# Side-chain changes in a minibinder against a bacterial YCII-related domain-containing protein

The target was a bacterial YCII-related domain-containing protein.

Target sequence: MKKGDKLFVRIDYKNNELETTSQDFQDHVEYLKGVAAERYFVGGGFNNATSGMIIFEAKDLEDAKLISQKDPIIERNLYTTEVYEWELLILSDF

Starting binder sequence: SLLQDVKDYMYFVVRNEGPESEEELFEEVTEYVVMYYRFEYGYLGEEGERALRQAIDEMKDFIMDSFEELLELVAEEEEEEGGEEESQ

A model of the two together, with the target as the first chain:
């Protein structure tokens, strides 16, 4: 990764009115493993909050939104998502 | 329940991660159950996570002893899902 590269940041917000089942989580993980197999991808949950964040490569913002919308937890309305285009500006030299 | 969640992830892990040993099965099941609980119930804290991991660890023999049966179950279900149409 280098200065000027673009990544996409996805932040998910739980719909507290709905329960996410174990199967929903399993489907979500399987989907994201498929996405991660094809591109740079890091994802995780916050240990001090209830949301999660995913950072990944995509062709453009529309592609990133499409990839995100196909995720079972978004498609089933268990979470809502925000997707941002993120331009890298400051990176460590190590 | 925790027991039912553990059973769900035992099957999931064998199907999706392909553990090579009973020990690997136990380790991966533990991580998936912890991840699911954080995902659904939110922040657990260090003590909450430790308590959860300890509760799963109390099921360690159950998880490990199930490995061979789970391998058979997953193999049977993959044959059913991948059912081949007759080719000739």
């Amino acid at each position: 990764m280098k200065k000027g590269d673009k990544l996409f940041v996805r932040i998910d917000y739980k719909n507290n009115e709905l329960e996410t089942t174990s199967q929903d989580f399993q489907d979500h993980v399987e989907y994201l493993k498929g996405v991660a197999a094809e591109r740079y991808f890091v994802g995780g949950g916050f240990n001090n909050a209830t949301s999660g964040m995913i950072i990944f490569e995509a062709k453009d913002l529309e592609d990133a939104k499409l990839i995100s919308q196909k995720d079972p937890i978004i498609e089933r309305n268990l979470y809502t998502t925000e997707v941002y285009e993120w331009e890298l500006l400051i990176l460590s030299d190590f | 329940s925790l027991l039912q969640d553990v059973k769900d992830y035992m099957y999931f892990v064998v199907r999706n991660e392909g553990p090579e040993s009973e020990e690997e099965l136990f380790e991966e099941v533990t991580e998936y159950v912890v991840m699911y609980y954080r995902f659904e119930y939110g922040y657990l804290g260090e003590e909450g996570e430790r308590a959860l991991r300890q509760a799963i660890d109390e099921m360690k023999d159950f998880i490990m002893d199930s490995f061979e049966e789970l391998l058979e179950l997953v193999a049977e279900e993959e044959e059913e899902e991948g059912g081949e149409e007759e080719s000739q």

All structures and binding effects described here were computational predictions, and none was measured experimentally.

## E40K

E40K was predicted to strengthen binding relative to the starting design and became the reference. In the binder's second helix, Glu40 had formed a salt bridge with target Lys14 and a hydrogen bond to the Thr20 backbone, but lay near the like charge of target Glu19. Lys40 only grazed Lys14 and Thr20, so relief of that repulsion probably outweighed the lost bonds.

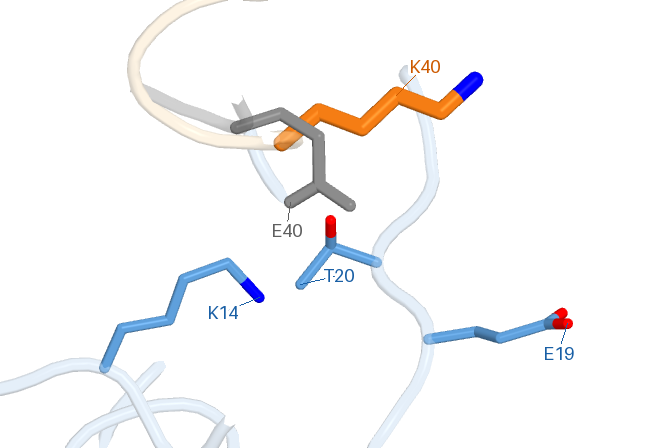
E40K beside target Lys14, Glu19 and Thr20, with the old side chain gray, the new one orange and target residues blue. Only one of the repeated predictions is pictured each time, with dashes for its possible hydrogen bonds; a bond that most other predictions lack is treated as absent in the text.

## Y36S

Y36S was computed to be highly unfavorable. Tyr36, in the second helix, had packed against target Thr21, Ser22 and Phe25 and hydrogen-bonded to the Ser22 backbone. Serine kept only the Phe25 contact and was probably too short to replace the ring. Binder Tyr9 also lost a hydrogen bond to Ser22.

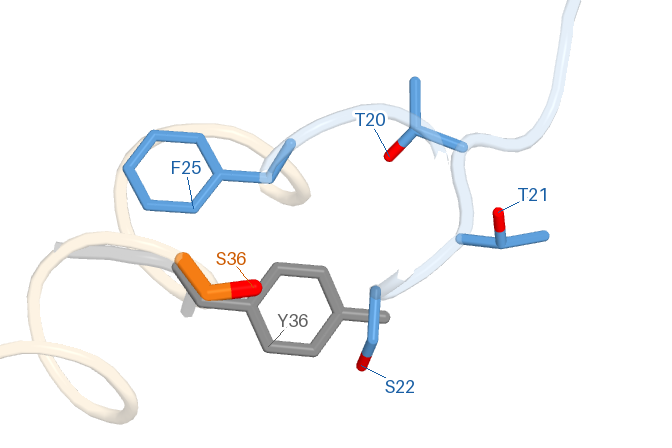
Y36S with target Thr20, Thr21, Ser22 and Phe25.

## D57E/D65E

D57E/D65E was predicted to be tolerated, without a clear gain, and was not adopted. Both changes preserved the charge at third-helix positions that made no lasting target contact before or after.

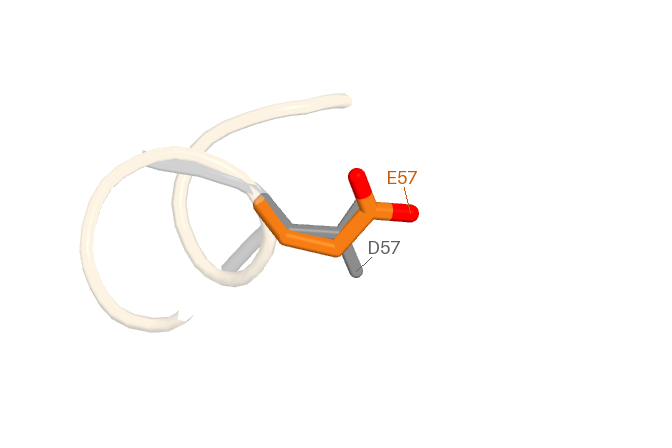
D57E, with no target residue near enough to be drawn.

## Y36L

Y36L was predicted to weaken binding sharply. Leucine still packed against target Ser22 and Phe25 but lost the Thr21 contact and the hydrogen bond to the Ser22 backbone. Hydrophobic bulk alone appeared unable to replace tyrosine's ring and hydroxyl.

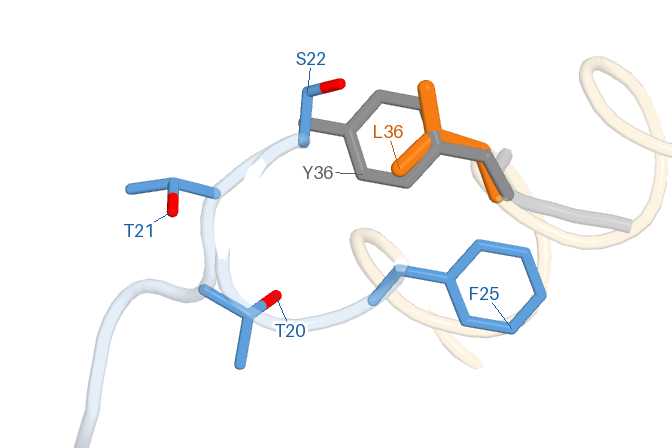
Y36L with target Thr20, Thr21, Ser22 and Phe25.

## Y32E/Y36K

The Y32E/Y36K variant was predicted to be severely damaging. It put charges in place of two second-helix rings, Tyr32 against target Val29 and Tyr36 against Thr21, Ser22 and Phe25. No reliable binding arrangement emerged, so new contacts could not be assigned. Losing Tyr36 may have been enough, given the single changes there.

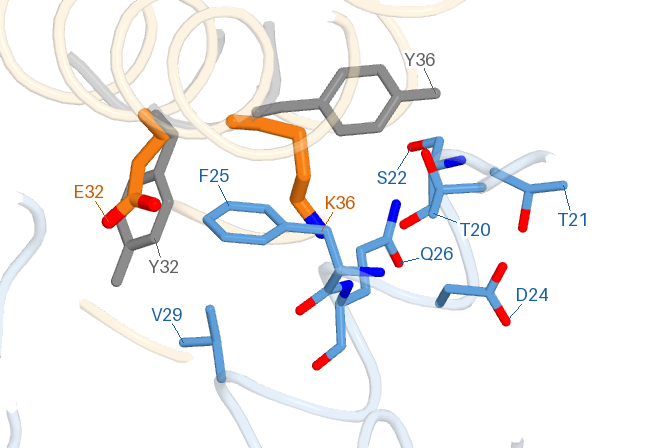
Y32E/Y36K laid onto the earlier design's pose, with target residues including Ser22, Phe25 and Val29.

## F12H/Y41Q

F12H/Y41Q was computed to be strongly unfavorable. Phe12, in the first helix, had rested on target Gln26, Val29 and Glu30, whereas Tyr41, in the second, only brushed target Lys14. The variant could not be docked with confidence. A more polar ring at position 12 was a plausible cause, although neither change was tested alone.

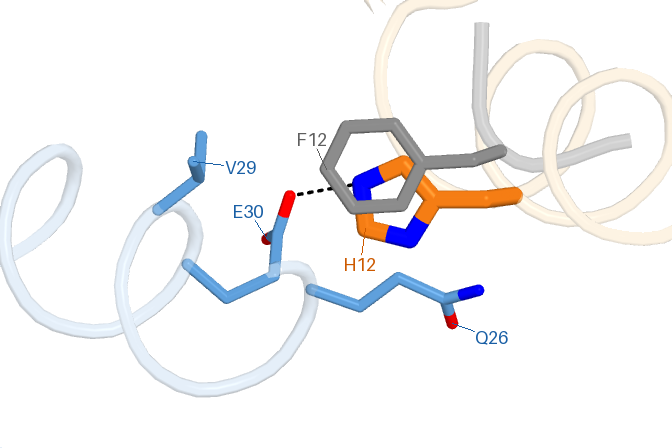
F12H with target Gln26, Val29 and Glu30.

## F12S/F39R

A large loss of binding was predicted for F12S/F39R. Besides the Phe12 ring, it removed second-helix Phe39, which had packed against target Thr20, Asp24, Phe25, Ile73 and Tyr79. The resulting placement was uncertain. Giving up two nonpolar anchors together probably left too little to hold the binder.

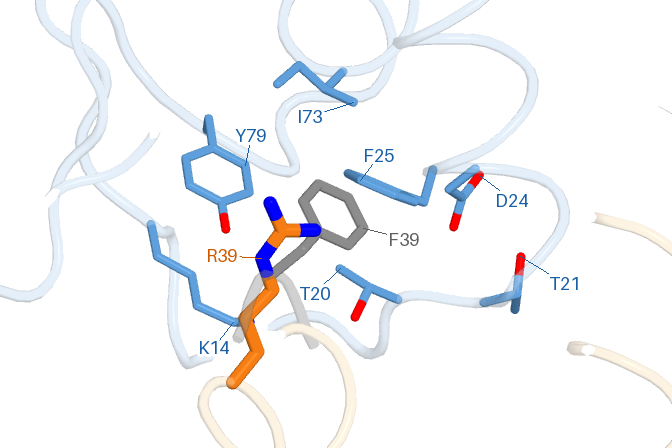
F39R laid onto the earlier design's pose, with target residues including Phe25, Ile73 and Tyr79.

## Y9M/F39I

Y9M/F39I was computed to be favorable and became the reference, retaining E40K. In the first helix, Met9 kept Tyr9's packing on target Phe25 but lost its Gln26 contact and Ser22 hydrogen bonds. Ile39 touched less than phenylalanine had, keeping Phe25 and Tyr79, including a backbone hydrogen bond to the latter.

Elsewhere, binder Asp8 gained a hydrogen bond to Ser22, and binder Tyr43 reached target Ala49 and Thr50. The smaller side chains may have let the binder settle better, but neither could be credited separately.

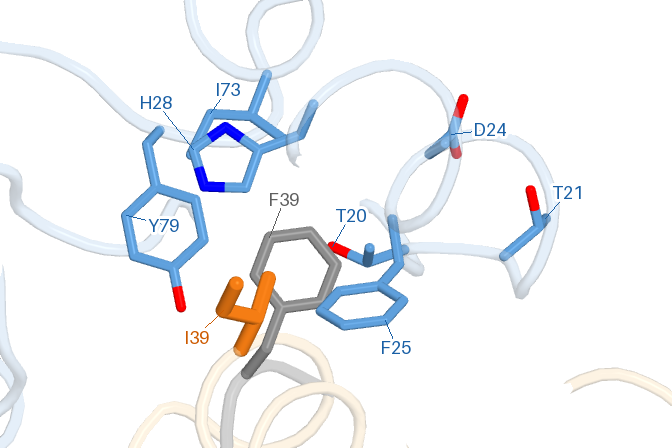
F39I with target residues including Phe25, Ile73 and Tyr79.

## D8Q/Y32A

D8Q/Y32A was computed to be roughly neutral and was not carried forward. Gln8, in the first helix, preserved the hydrogen bond to target Ser22. Ala32 gave up most of tyrosine's packing on target Phe25 and Val29, but binder Met35 gained contact with Val29, perhaps compensating.

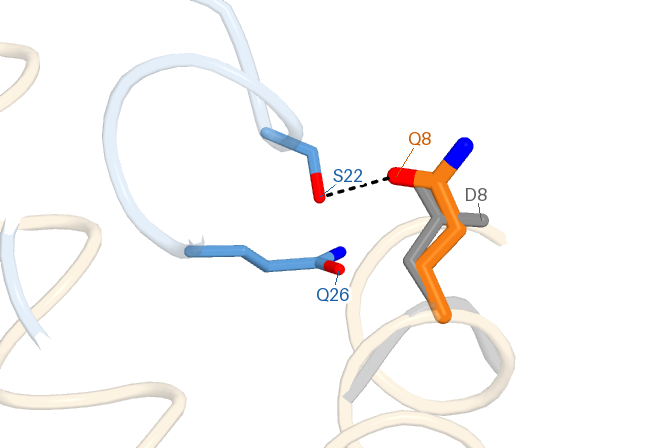
D8Q with target Ser22 and Gln26.

## Y41F/G42S

Y41F/G42S was predicted to weaken binding greatly. Phe41 lost tyrosine's faint contact with target Lys14. Gly42, in the loop after the second helix, had lain lightly against target Lys14, Ala49, Thr50 and Tyr79. Ser42 hydrogen-bonded to target Asn16, while binder Tyr43 lost its packing on Asn48, Ala49 and Thr50. The added side chain may have displaced the loop, although Y41F could also have contributed.

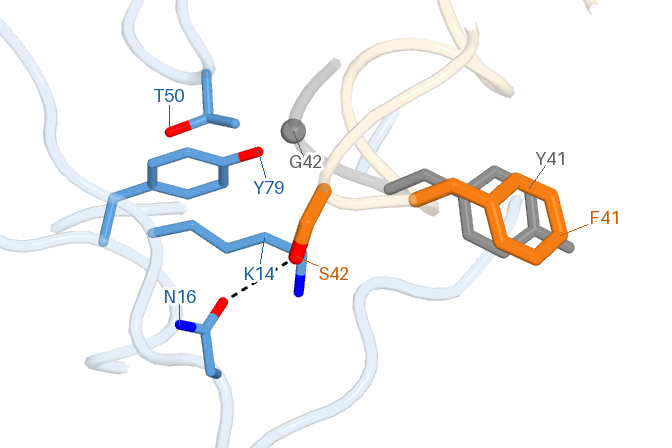
Y41F/G42S with target Lys14, Asn16, Thr50 and Tyr79.

## Y36M/I39F

Y36M/I39F was predicted to be highly damaging. Met36, like leucine, lost target Thr21 and the hydrogen bond to the Ser22 backbone. Phe39 recovered its broader packing, but binder Tyr43 left target Ala49 and Thr50. The extra contacts at position 39 apparently could not offset these losses.

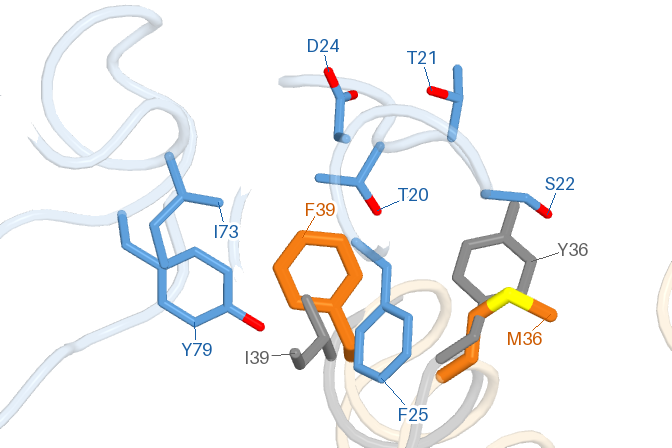
Y36M/I39F with target residues including Ser22, Phe25 and Tyr79.

## Y36V/Y41E

Y36V/Y41E was computed to be very unfavorable, and no dependable complex was obtained. Valine lacked the reach and hydroxyl that Tyr36 had used at target Ser22. The effect of adding an acid at position 41, formerly near target Lys14, could not be separated.

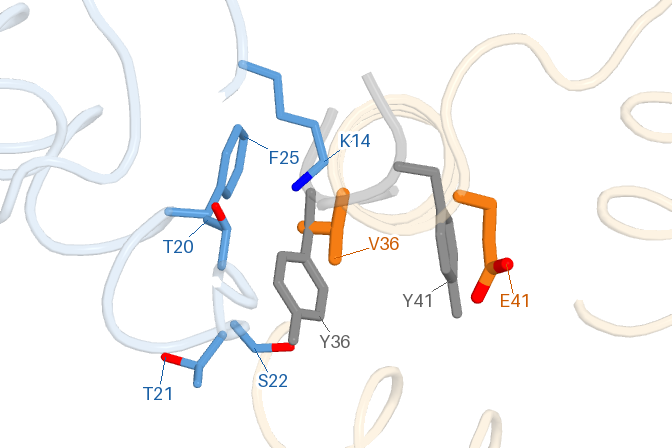
Y36V/Y41E with target Lys14, Thr20, Thr21, Ser22 and Phe25.

## N16V/G48D

N16V/G48D was predicted to be advantageous and joined the earlier accepted changes in the reference. In the first helix, binder Asn16 had only skimmed target Glu30 and Lys33. Val16 packed against both, presumably along their aliphatic stems, and binder Arg15 gained a salt bridge with Glu30. Position 48, in the third helix, made no stable target contact with either residue. N16V was thus the likelier contributor, though it was not isolated.

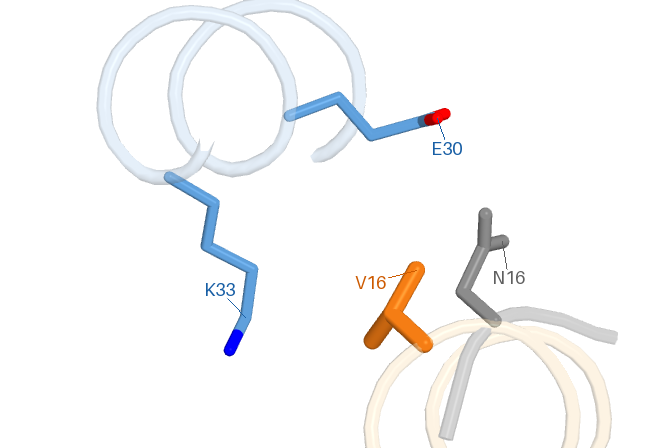
N16V with target Glu30 and Lys33.

## F12Y/I39R

For F12Y/I39R, binding was predicted to weaken substantially. Tyr12 added hydrogen bonds to target Gln26 and Glu30, and Arg39 added a salt bridge with target Asp12 and a hydrogen bond to His28. However, the binder lost the Arg15 salt bridge, the Val16 packing on target Lys33 and the Tyr32 packing on target Phe25. The new polar bonds may not have repaid these losses and the cost of shedding water.

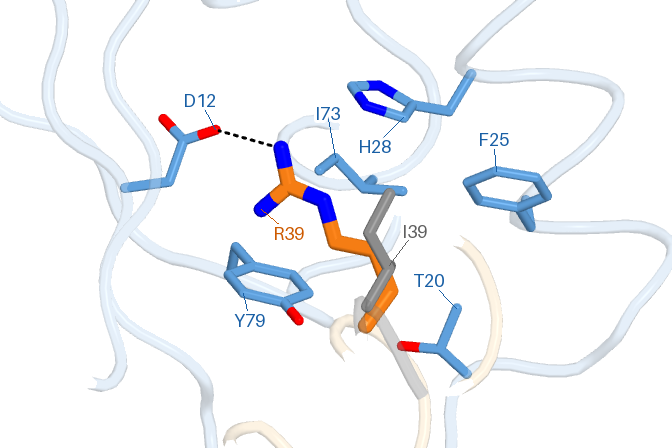
I39R with target residues including Asp12, Phe25, His28 and Tyr79.

## K40Q

K40Q was computed to be unfavorable. In the current reference, Lys40 formed a salt bridge with target Glu19. Neutral glutamine lost it, making a backbone hydrogen bond to target Lys14 instead, and binder Asp8 lost its bond to target Ser22. This suggested that the positive charge itself was useful.

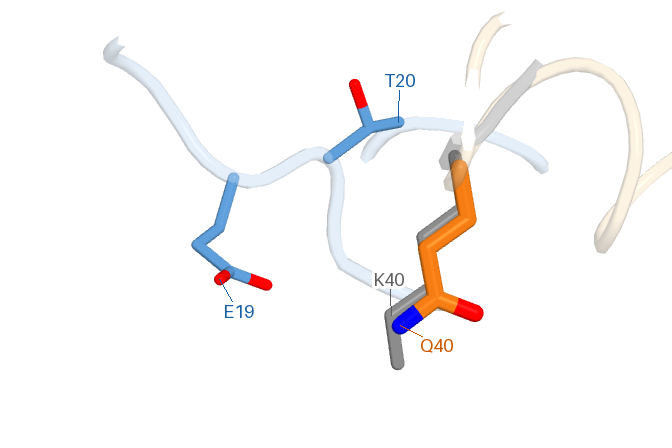
K40Q with target Glu19 and Thr20.

## Y36R/I39T

Y36R/I39T was predicted to be severely damaging. Arg36 retained packing on target Thr21, Ser22 and Phe25, but hydrogen-bonded to the backbone of Thr20 rather than Ser22. Thr39 kept isoleucine's contacts and added Thr20. These modest shifts did not explain so large a loss, though greater polarity beside Phe25 may have been costly.

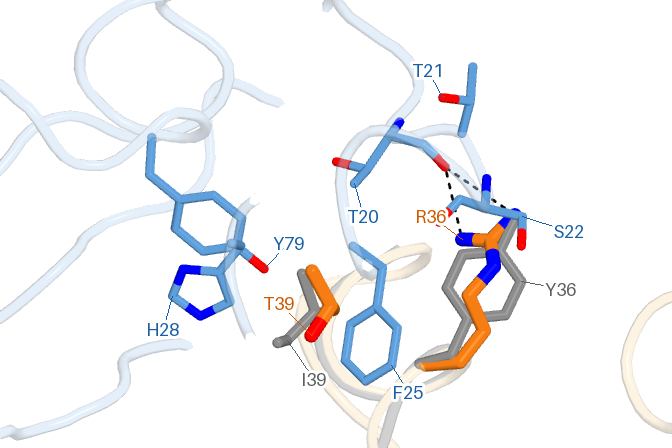
Y36R/I39T with target residues including Thr20, Ser22, Phe25 and Tyr79.

## G42M

G42M alone was predicted to weaken binding markedly. Methionine only grazed target Lys14 and Asn16, losing glycine's light contacts with Ala49, Thr50 and Tyr79, and binder Asp8 lost its hydrogen bond to target Ser22. Together with the Ser42 variant, this suggested that the loop needed glycine's small size or backbone flexibility.

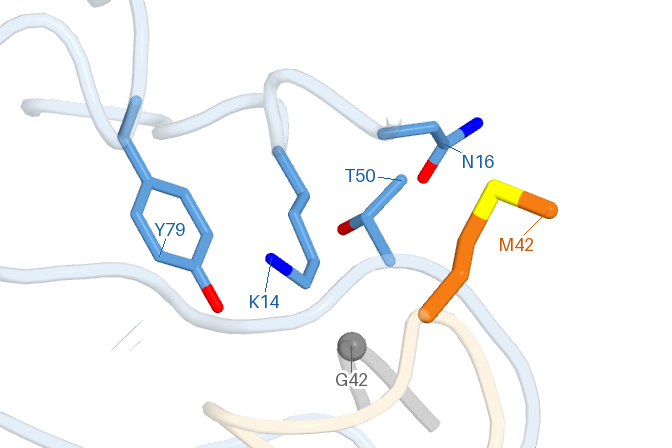
G42M with target Lys14, Asn16, Thr50 and Tyr79.

## K40E/S87E

K40E/S87E was computed to be strongly unfavorable. Glu40 lost the salt bridge with target Glu19 and made only a backbone hydrogen bond to Lys14, while position 87, in the binder's tail, stayed free of persistent contacts. The charge reversal was the likely cause, consistent with a predicted preference at position 40 for positive over neutral over negative.

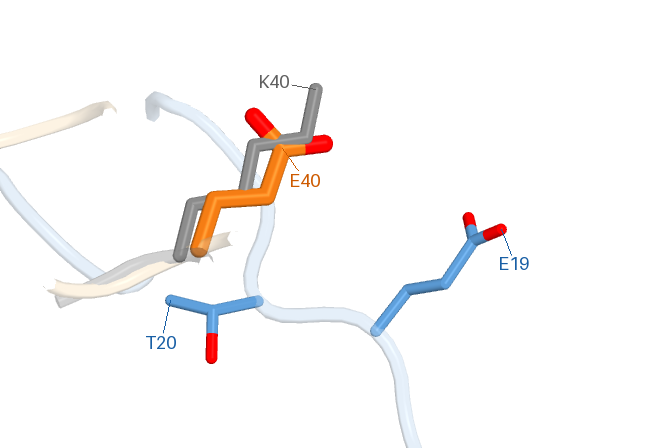
K40E with target Glu19 and Thr20.

## Final design and preferences of the target

The best design carried Y9M/N16V/F39I/E40K/G48D. It was predicted to bind much more strongly than the starting design, and its interface was modelled with confidence.

Final binder sequence: SLLQDVKDMMYFVVRVEGPESEEELFEEVTEYVVMYYRIKYGYLGEEDERALRQAIDEMKDFIMDSFEELLELVAEEEEEEGGEEESQ

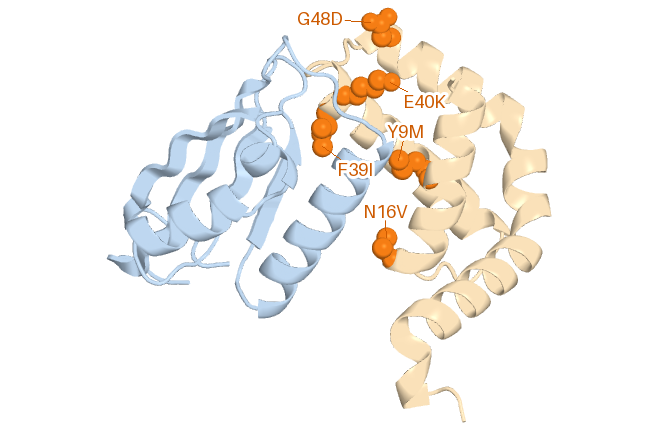
The final complex, with the target pale blue, the binder pale orange and side chains differing from the start as orange spheres.

The predictions favored a largely nonpolar surface around target Phe25, supplied by binder Met9, Tyr32, Met35, Tyr36 and Ile39. Tyr36 had the clearest support: every variant lacking it was predicted to bind far more weakly, probably because it combined aromatic packing with a hydrogen bond to the target Ser22 backbone. Tyr32 appeared more dispensable. Nonpolar side chains were also favored at position 12 (phenylalanine, over target Val29), position 16 (valine, against Glu30 and Lys33) and position 39 (isoleucine, against Phe25 and Tyr79), although these were only tested in paired changes.

Around this core, the predictions favored complementary charge, most clearly binder Lys40 opposite target Glu19. Binder Arg15 and Glu17 paired with target Glu30 and Lys33, while Asp8 and Arg38 hydrogen-bonded to target Ser22 and Asn47, respectively. Glycine was preferred at position 42, next to the packing of binder Tyr43 on target Asn48, Ala49 and Thr50. The predictions argued against replacing Tyr36, placing an acid at position 40, adding a side chain at position 42, or making positions 12 and 39 more polar, even where that created new hydrogen bonds.